An isoleucine on an exposed β-strand sits at the center of this site on an acylphosphatase from Chloroflexota, offering a binder both a hydrophobic side chain and backbone groups for hydrogen bonding. The binder is a nanobody (VHH). All structures and binding outcomes here are computational predictions and have not been measured experimentally.

Target sequence: MKQVRVKVLLEGRVQGVSMRYYTQRQASEVGVGGFVRNLSDGRVEAVFEGPQDKVDAMLEWCKTGAPSARIDSIALRYEEPEGRFTGFNVRY

Starting nanobody: QVQLQESGGGLVQPGGSLRLSCAASGTISARHTMGWYRQAPGKERELVASISGNGLKIYAESVEGRFTISRDNVKNTLYLQMNSLKPEDTAMYYCRDDYRNSWGQGTQVTVSS

Co-folded model of the target and the binder:
């Protein structure tokens, strides 16, 4: 399966709803590398890297997100895979 | 049973605006995810924007903040408002109904200085 890397920017009610925790848990369960962090403008940034089918599963999950989240908009950018992630981490 | 027809493309200077329309010949369910895709010569077709039945919008980062997708379920029409156009936006733009896996014929957008 092709390796892909995607950056997402999530907008809506996405901070203060445990989004980073649930994203890390979901990414670890699905088996993608990368990170998630809050941005100062109120959005959440995540990067997912791995086999295309697993990254696609994470993108589908992002439409719903954490149980208390409301996802209004997602911005996507595909990037060249770097192969440097050893797991999925919360960044601050 | 549903045919999709794009319109609104053309030649525009950088910084300009265009509004693309995608008319359906039949009823489009409000629950269908609809989208705009584009393809520049020699490149793969890429997602520009989509809108789900519950109103979730997804954008390529390269157009976020400049393009707005919307739909009018009464008119069975999907729209793409394109502002602050750049030469990099030059492409054939296609409308898609994800549920039916249906594509329009495309409308050309050319942004040239």
């Amino acid at each position: 399966m092709k390796q892909v890397r995607v950056k997402v920017l999530l907008e809506g009610r996405v901070q203060g709803v445990s989004m980073r925790y649930y994203t890390q848990r979901q990414a670890s369960e699905v088996g993608v590398g990368g990170f998630v962090r809050n941005l100062s403008d109120g959005r959440v940034e995540a990067v997912f890297e791995g086999p295309q089918d697993k990254v696609d599963a994470m993108l589908e999950w992002c439409k719903t997100g954490a149980p208390s989240a409301r996802i209004d908009s997602i911005a996507l950018r595909y990037e060249e895979p770097e192969g440097r992630f050893t797991g999925f981490n919360v960044r601050y | 049973q549903v045919q999709l027809q794009e319109s609104g493309g053309g030649l525009v200077q950088p910084g300009g605006s265009l509004r693309l329309s995608c008319a359906a010949s039949g009823t489009i369910s409000a629950r269908h995810t609809m989208g705009w895709y584009r393809q520049a010569p020699g490149k793969e077709r890429e997602l520009v924007a989509s809108i789900s039945g519950n109103g979730l919008k997804i954008y390529a980062e390269s157009v976020e903040g400049r393009f707005t997708i919307s739909r009018d379920n009464v008119k069975n029409t999907l729209y793409l408002q394109m502002n602050s156009l750049k030469p990099e936006d030059t492409a054939m733009y296609y409308c898609r109904d994800d549920y039916r896996n249906s594509w329009g014929q495309g409308t050309q957008v050319t942004v040239s200085s």

Numbering is sequential along each chain, without an antibody scheme, and mutations are always in the binder.

That isoleucine is the target's Ile74. In the starting design, CDR2 runs alongside it, with Lys57 and Tyr59 forming backbone hydrogen bonds to the target's Asp72, Ile74 and Leu76. The binder's Leu56 rests against target Lys63 and Ile71 through Ile74, while its Ile58 covers Ile74 and Leu76. From the framework, Glu61 forms salt bridges with target Lys7 and Arg77, and Glu64 with Arg43. This is the first working design, against which mutants are compared until one replaces it.

## Mutant 1

L56P+I58L+Y59R is expected to reduce affinity sharply. Pro56 and Arg59 keep their predecessors' contacts, but Leu58 trades the target's Leu76 for Lys63. The salt bridges to target Lys7 and Arg43 disappear, and new contacts from framework residues 44 to 46 apparently do not compensate. The binder may have shifted on the strand.

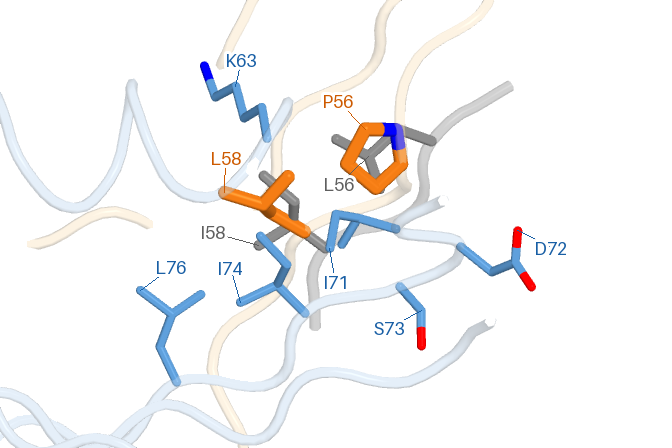
L56P and I58L beside target Lys63, Ile71 to Ile74 and Leu76, with old side chains in gray, new ones in orange and target residues in blue. Each close-up shows one of several predicted models, with close polar atoms joined by dashes; the text goes by what most predictions agree on, which may be fewer bonds.

## Mutant 2

For G55S+L56S, the predicted effect is strongly negative. No reliable binding pose emerges. Gly55 only grazes the target's Asp72, whereas Leu56 covers a broad patch, so shrinking the leucine to a polar serine is a plausible cause. Losing glycine's backbone freedom could also matter.

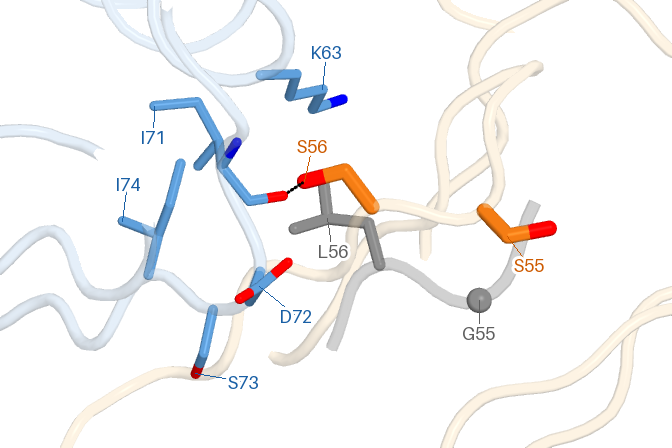
L56S and G55S near target Lys63 and Ile71 to Ile74.

## Mutant 3

Y59I+Y99D+N101D is expected to enhance affinity, and it becomes the working design. Ile59 preserves the backbone bonds to target Ile74 and Leu76 and settles against Ala75, which the binder's Glu64 no longer touches. Isoleucine favors strand geometry and suits a small nonpolar neighbor. Positions 99 and 101, in CDR3, make no steady target contact before or after, but their contribution cannot be separated out.

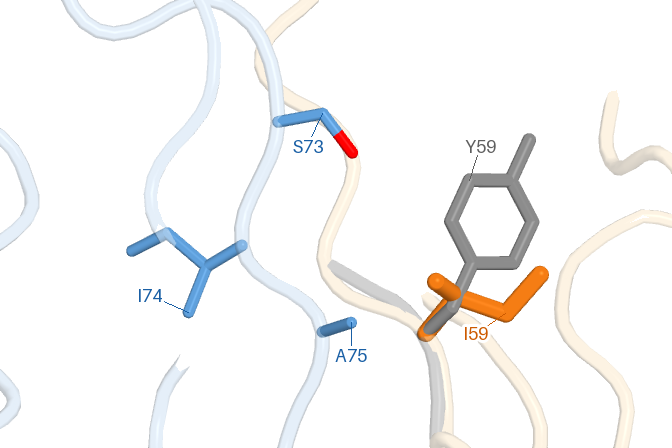
Y59I alongside target Ser73, Ile74 and Ala75.

## Mutant 4

The predicted effect of K57H+I59W is negative. Both positions retain their backbone bonds, but Trp59 lacks isoleucine's contact with target Ala75, and the binder's Leu56 picks up Ile74. The large indole may fit this spot poorly, though the histidine could share the cost.

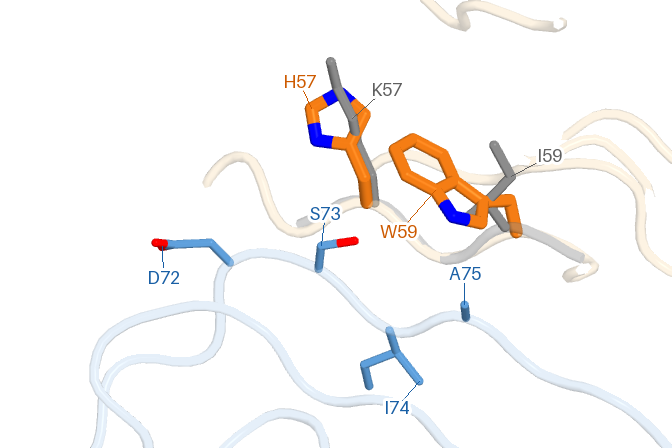
I59W and K57H opposite target Asp72 to Ala75.

## Mutant 5

With G55M+I58L+I59M, a large reduction in affinity is expected. The complex cannot be modeled with confidence. Two β-branched isoleucines, which together cover target Ile74, Ala75 and Leu76, give way to more flexible side chains, possibly loosening the paired strand while methionine restricts the backbone at 55.

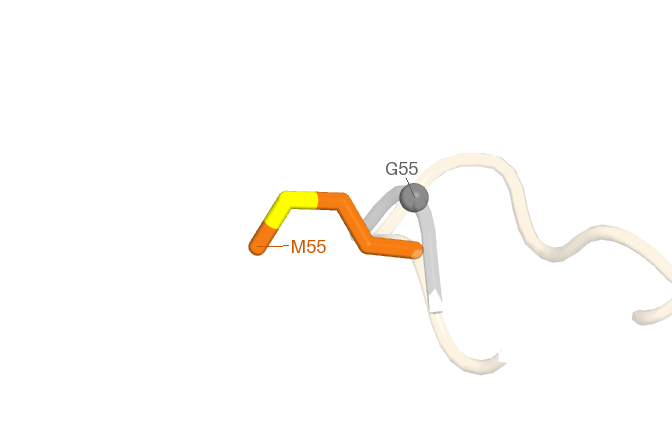
G55M overlaid on the working design's pose, with no target residue close enough to draw.

## Mutant 6

L56I+K57R+I58D has a strongly negative predicted effect. The binder finds no dependable placement. Aspartate puts a charge where Ile58 lies against the target's hydrophobic Ile74 and Leu76, making it the most obvious suspect, although the other two mutations are not cleared.

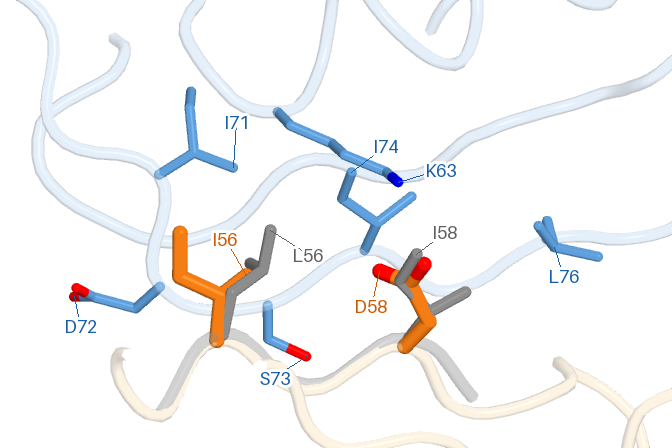
I58D and L56I overlaid on the working design's pose, near target Lys63, Ile71 to Ile74 and Leu76.

## Mutant 7

A30S+I58T+I59Y is expected to reduce affinity substantially. Thr58 still reaches target Leu76 but loses Ile74, as might happen with a shorter, more polar side chain. Restoring Tyr59 hands the Ala75 contact back to the binder's Glu64. Position 30, in CDR1, has no lasting target contact as either alanine or serine.

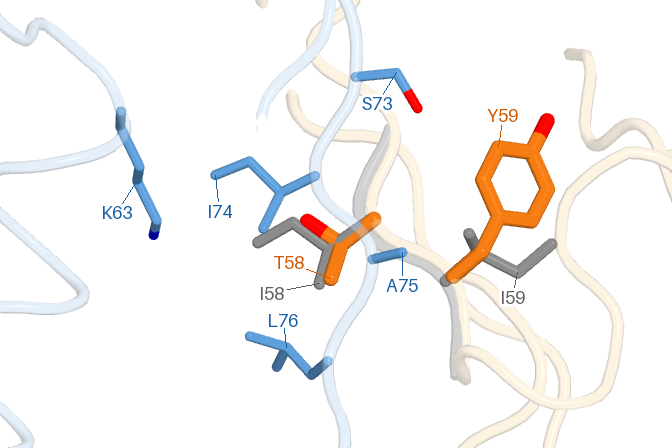
I59Y and I58T beside target Lys63 and Ser73 to Leu76.

## Mutant 8

The predicted effect of L56Q+K57E+I58V is strongly negative. Modeling yields no convincing complex. Glutamine makes the broad contact at 56 more polar, valine trims the cover over target Ile74 and Leu76, and glutamate brings negative charge near target Asp72. Any of these could contribute.

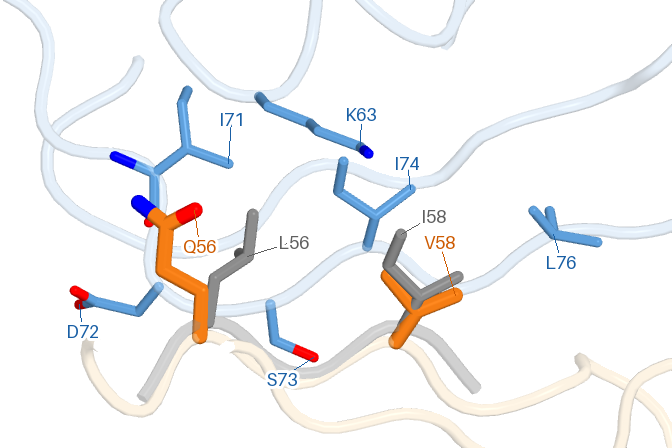
L56Q and I58V overlaid on the working design's pose, near target Lys63, Ile71 to Ile74 and Leu76.

## Mutant 9

Affinity is expected to fall steeply with G55H+K57Y+I59A. The binding pose is unresolved. Backbone bonds from 57 and 59 need no particular side chain in principle, but alanine favors strands less than isoleucine and offers target Ala75 less surface. Histidine at 55 may also disturb the loop.

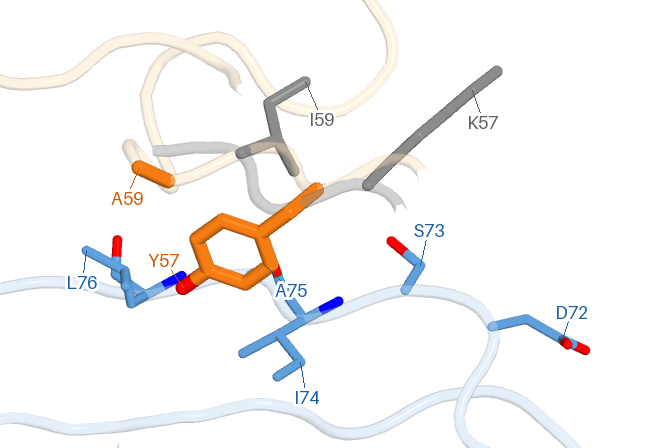
K57Y and I59A overlaid on the working design's pose, opposite target Asp72 to Leu76.

## Mutant 10

For I58V+I59Y, the predicted effect is negative. Val58 still touches target Ile74 and Leu76, while Tyr59 again leaves Ala75 to the binder's Glu64. The loss is milder than in mutant 7, which also carries Tyr59. This suggests that nonpolar valine suits position 58 better than threonine, if A30S matters little.

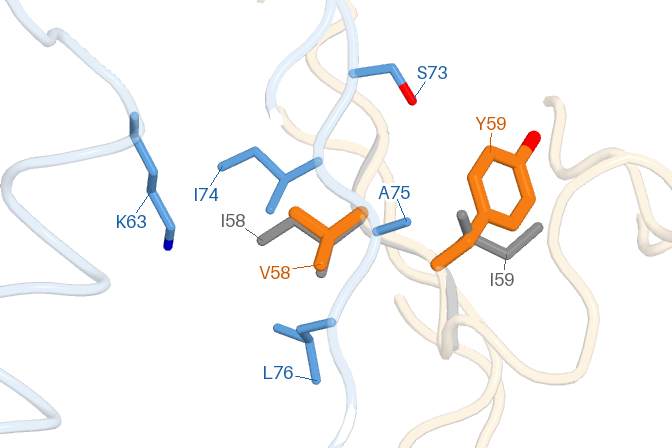
I59Y and I58V beside target Lys63 and Ser73 to Leu76.

## Mutant 11

L56G+K57Q+I59L is expected to reduce affinity greatly. No trustworthy pose results. Glycine removes the whole side chain that rests on target Lys63 and Ile71 to Ser73, probably a greater disturbance than the accompanying changes at 57 and 59.

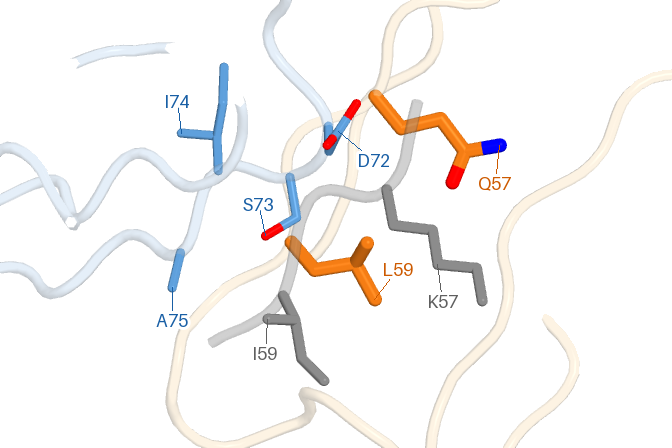
I59L and K57Q opposite target Asp72 to Ala75.

## Mutant 12

G55Y+I58V gives a strongly negative predicted effect. Tyr55 merely brushes target Ile71 and Asp72, and Val58 keeps isoleucine's partners. The binder's Glu44 gains a salt bridge with target Lys2, while Glu64 loses its bridge with Arg43. These contacts do not fully explain so large a drop, and strain from replacing glycine is one possibility.

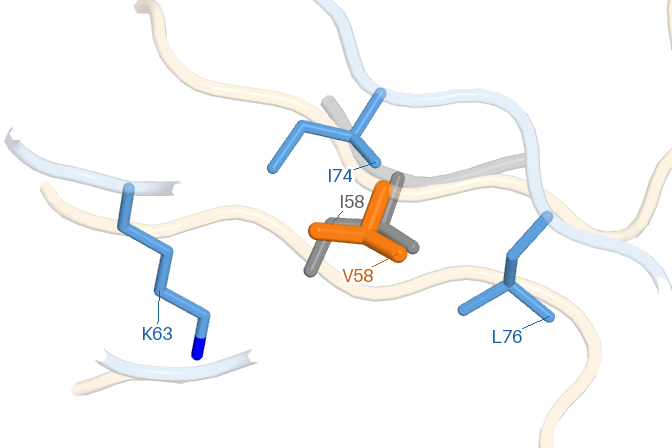
I58V next to target Lys63, Ile74 and Leu76.

## Mutant 13

The predicted effect of L56V+I58D is strongly negative. As in mutant 6, a β-branched residue at 56 combined with aspartate at 58 leaves no credible pose, this time with Lys57 intact. Charge against target Ile74 and Leu76 is again a likely problem, and valine may lack the reach of Leu56.

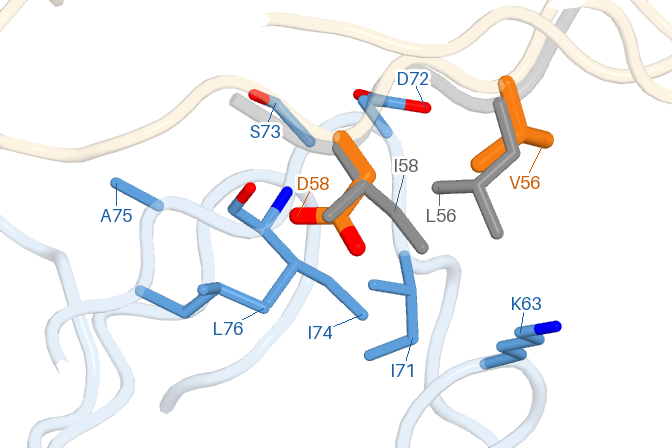
I58D and L56V overlaid on the working design's pose, near target Lys63 and Ile71 to Leu76.

## Mutant 14

With K57I+D98E, affinity is expected to be enhanced, and both mutations join the working design. Ile57 makes the same backbone bonds to target Asp72 and Ile74 as lysine, and position 98 in CDR3 remains without steady target contact. The contacts leave the gain unexplained, although isoleucine might help hold CDR2 in an extended conformation.

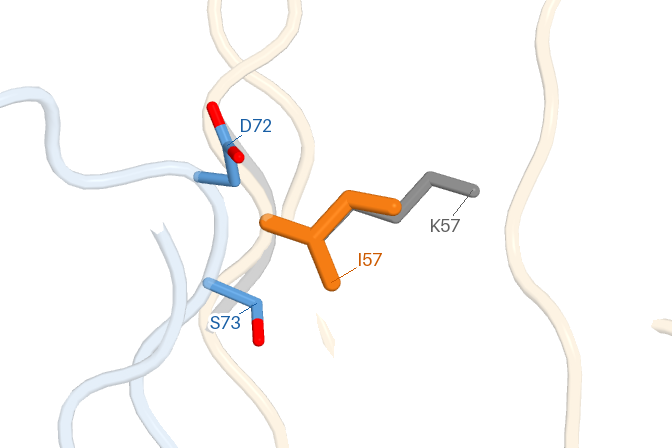
K57I beside target Asp72 and Ser73.

## Mutant 15

A large negative effect is predicted for L56Q+I58L. The model no longer places the binder reliably. Both new side chains are close in size to the old ones, so polarity at 56, against target Lys63, Ile71 and Asp72, or branching at 58, against Ile74 and Leu76, may matter as much as bulk.

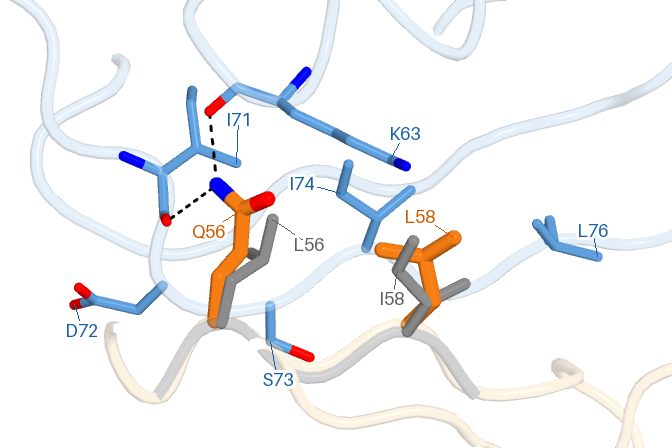
L56Q and I58L near target Lys63, Ile71 to Ile74 and Leu76.

## Mutant 16

M34L+I59F has a positive predicted effect and becomes the working design. Phe59 keeps the backbone bonds and the contact with target Ala75, and also leans on Ile74. The binder's Leu56 regains Ser73, its Ile58 reaches Lys63, and its Glu64 is no longer close to the like-charged target Glu11. A purely nonpolar ring may nestle here better than tyrosine or tryptophan, neither of which engages Ala75. Position 34 in CDR1 makes no steady target contact, but Leu34 could help indirectly.

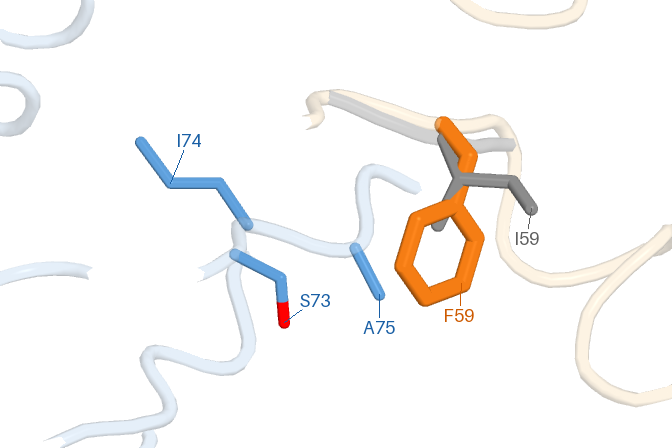
I59F alongside target Ser73, Ile74 and Ala75.

## Mutant 17

L56G+I57D is expected to reduce affinity severely. No well-defined complex forms in the model. Glycine again strips away the leucine's contact with target Lys63 and Ile71 to Ser73. Aspartate, a poor strand former, may also repel target Asp72.

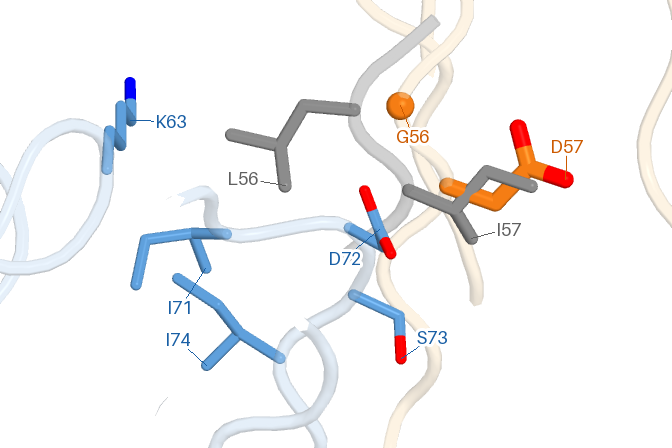
L56G and I57D overlaid on the working design's pose, near target Lys63 and Ile71 to Ile74.

## Mutant 18

For I57T+F59V, the predicted effect is strongly negative. The backbone bonds survive, and Thr57 even adds a hydrogen bond to target Ser73. However, Val59 touches Ala75 without phenylalanine's packing on Ile74, and the binder's Ile58 loses Lys63. Both new residues favor strands, so that preference seems insufficient without enough nonpolar surface.

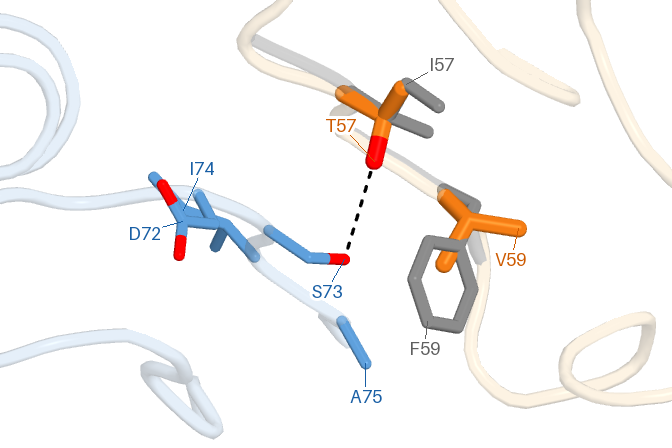
F59V and I57T opposite target Asp72 to Ala75.

## What the target asks of a binder

The best design overall is mutant 16, which differs from the start by M34L+K57I+Y59F+D98E+Y99D+N101D and is expected to have much higher affinity. Its interface is modeled with confidence.

Final nanobody: QVQLQESGGGLVQPGGSLRLSCAASGTISARHTLGWYRQAPGKERELVASISGNGLIIFAESVEGRFTISRDNVKNTLYLQMNSLKPEDTAMYYCRDEDRDSWGQGTQVTVSS

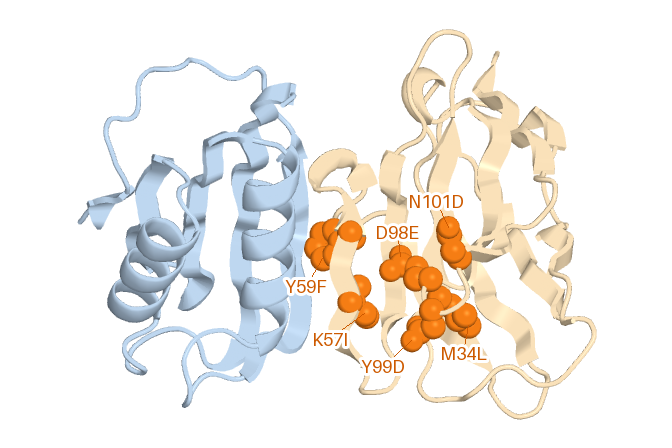
The final complex, with the target in pale blue, the binder in pale orange and side chains that differ from the start as orange spheres.

The predictions favor a hydrophobic CDR2 strand paired with the target's Asp72 to Leu76 through the backbones of binder positions 57 and 59. Every mutant combines mutations, so individual preferences are inferred.

Leucine is favored at 56, against target Lys63 and Ile71 to Ser73, and isoleucine at 58, against Lys63, Ile74 and Leu76. Glycine is favored just ahead of them at 55. Every mutant altering any of these three is expected to reduce affinity, even with conservative replacements.

Positions 57 and 59 leave more room for change. The predictions favor isoleucine at 57 and phenylalanine at 59, where it covers target Ile74 and Ala75, with isoleucine a workable alternative. Around this core, they favor keeping the acidic framework residues, with Glu44 facing target Lys2, Glu61 facing Lys7 and Arg77, and Glu64 facing Arg43.

The predictions argue against small or polar residues at 56, charge or polarity at 58, acids at 57, and tryptophan or small side chains at 59. They also suggest that intact backbone pairing, even with an extra hydrogen bond, does not make up for lost hydrophobic packing around the target's Ile74.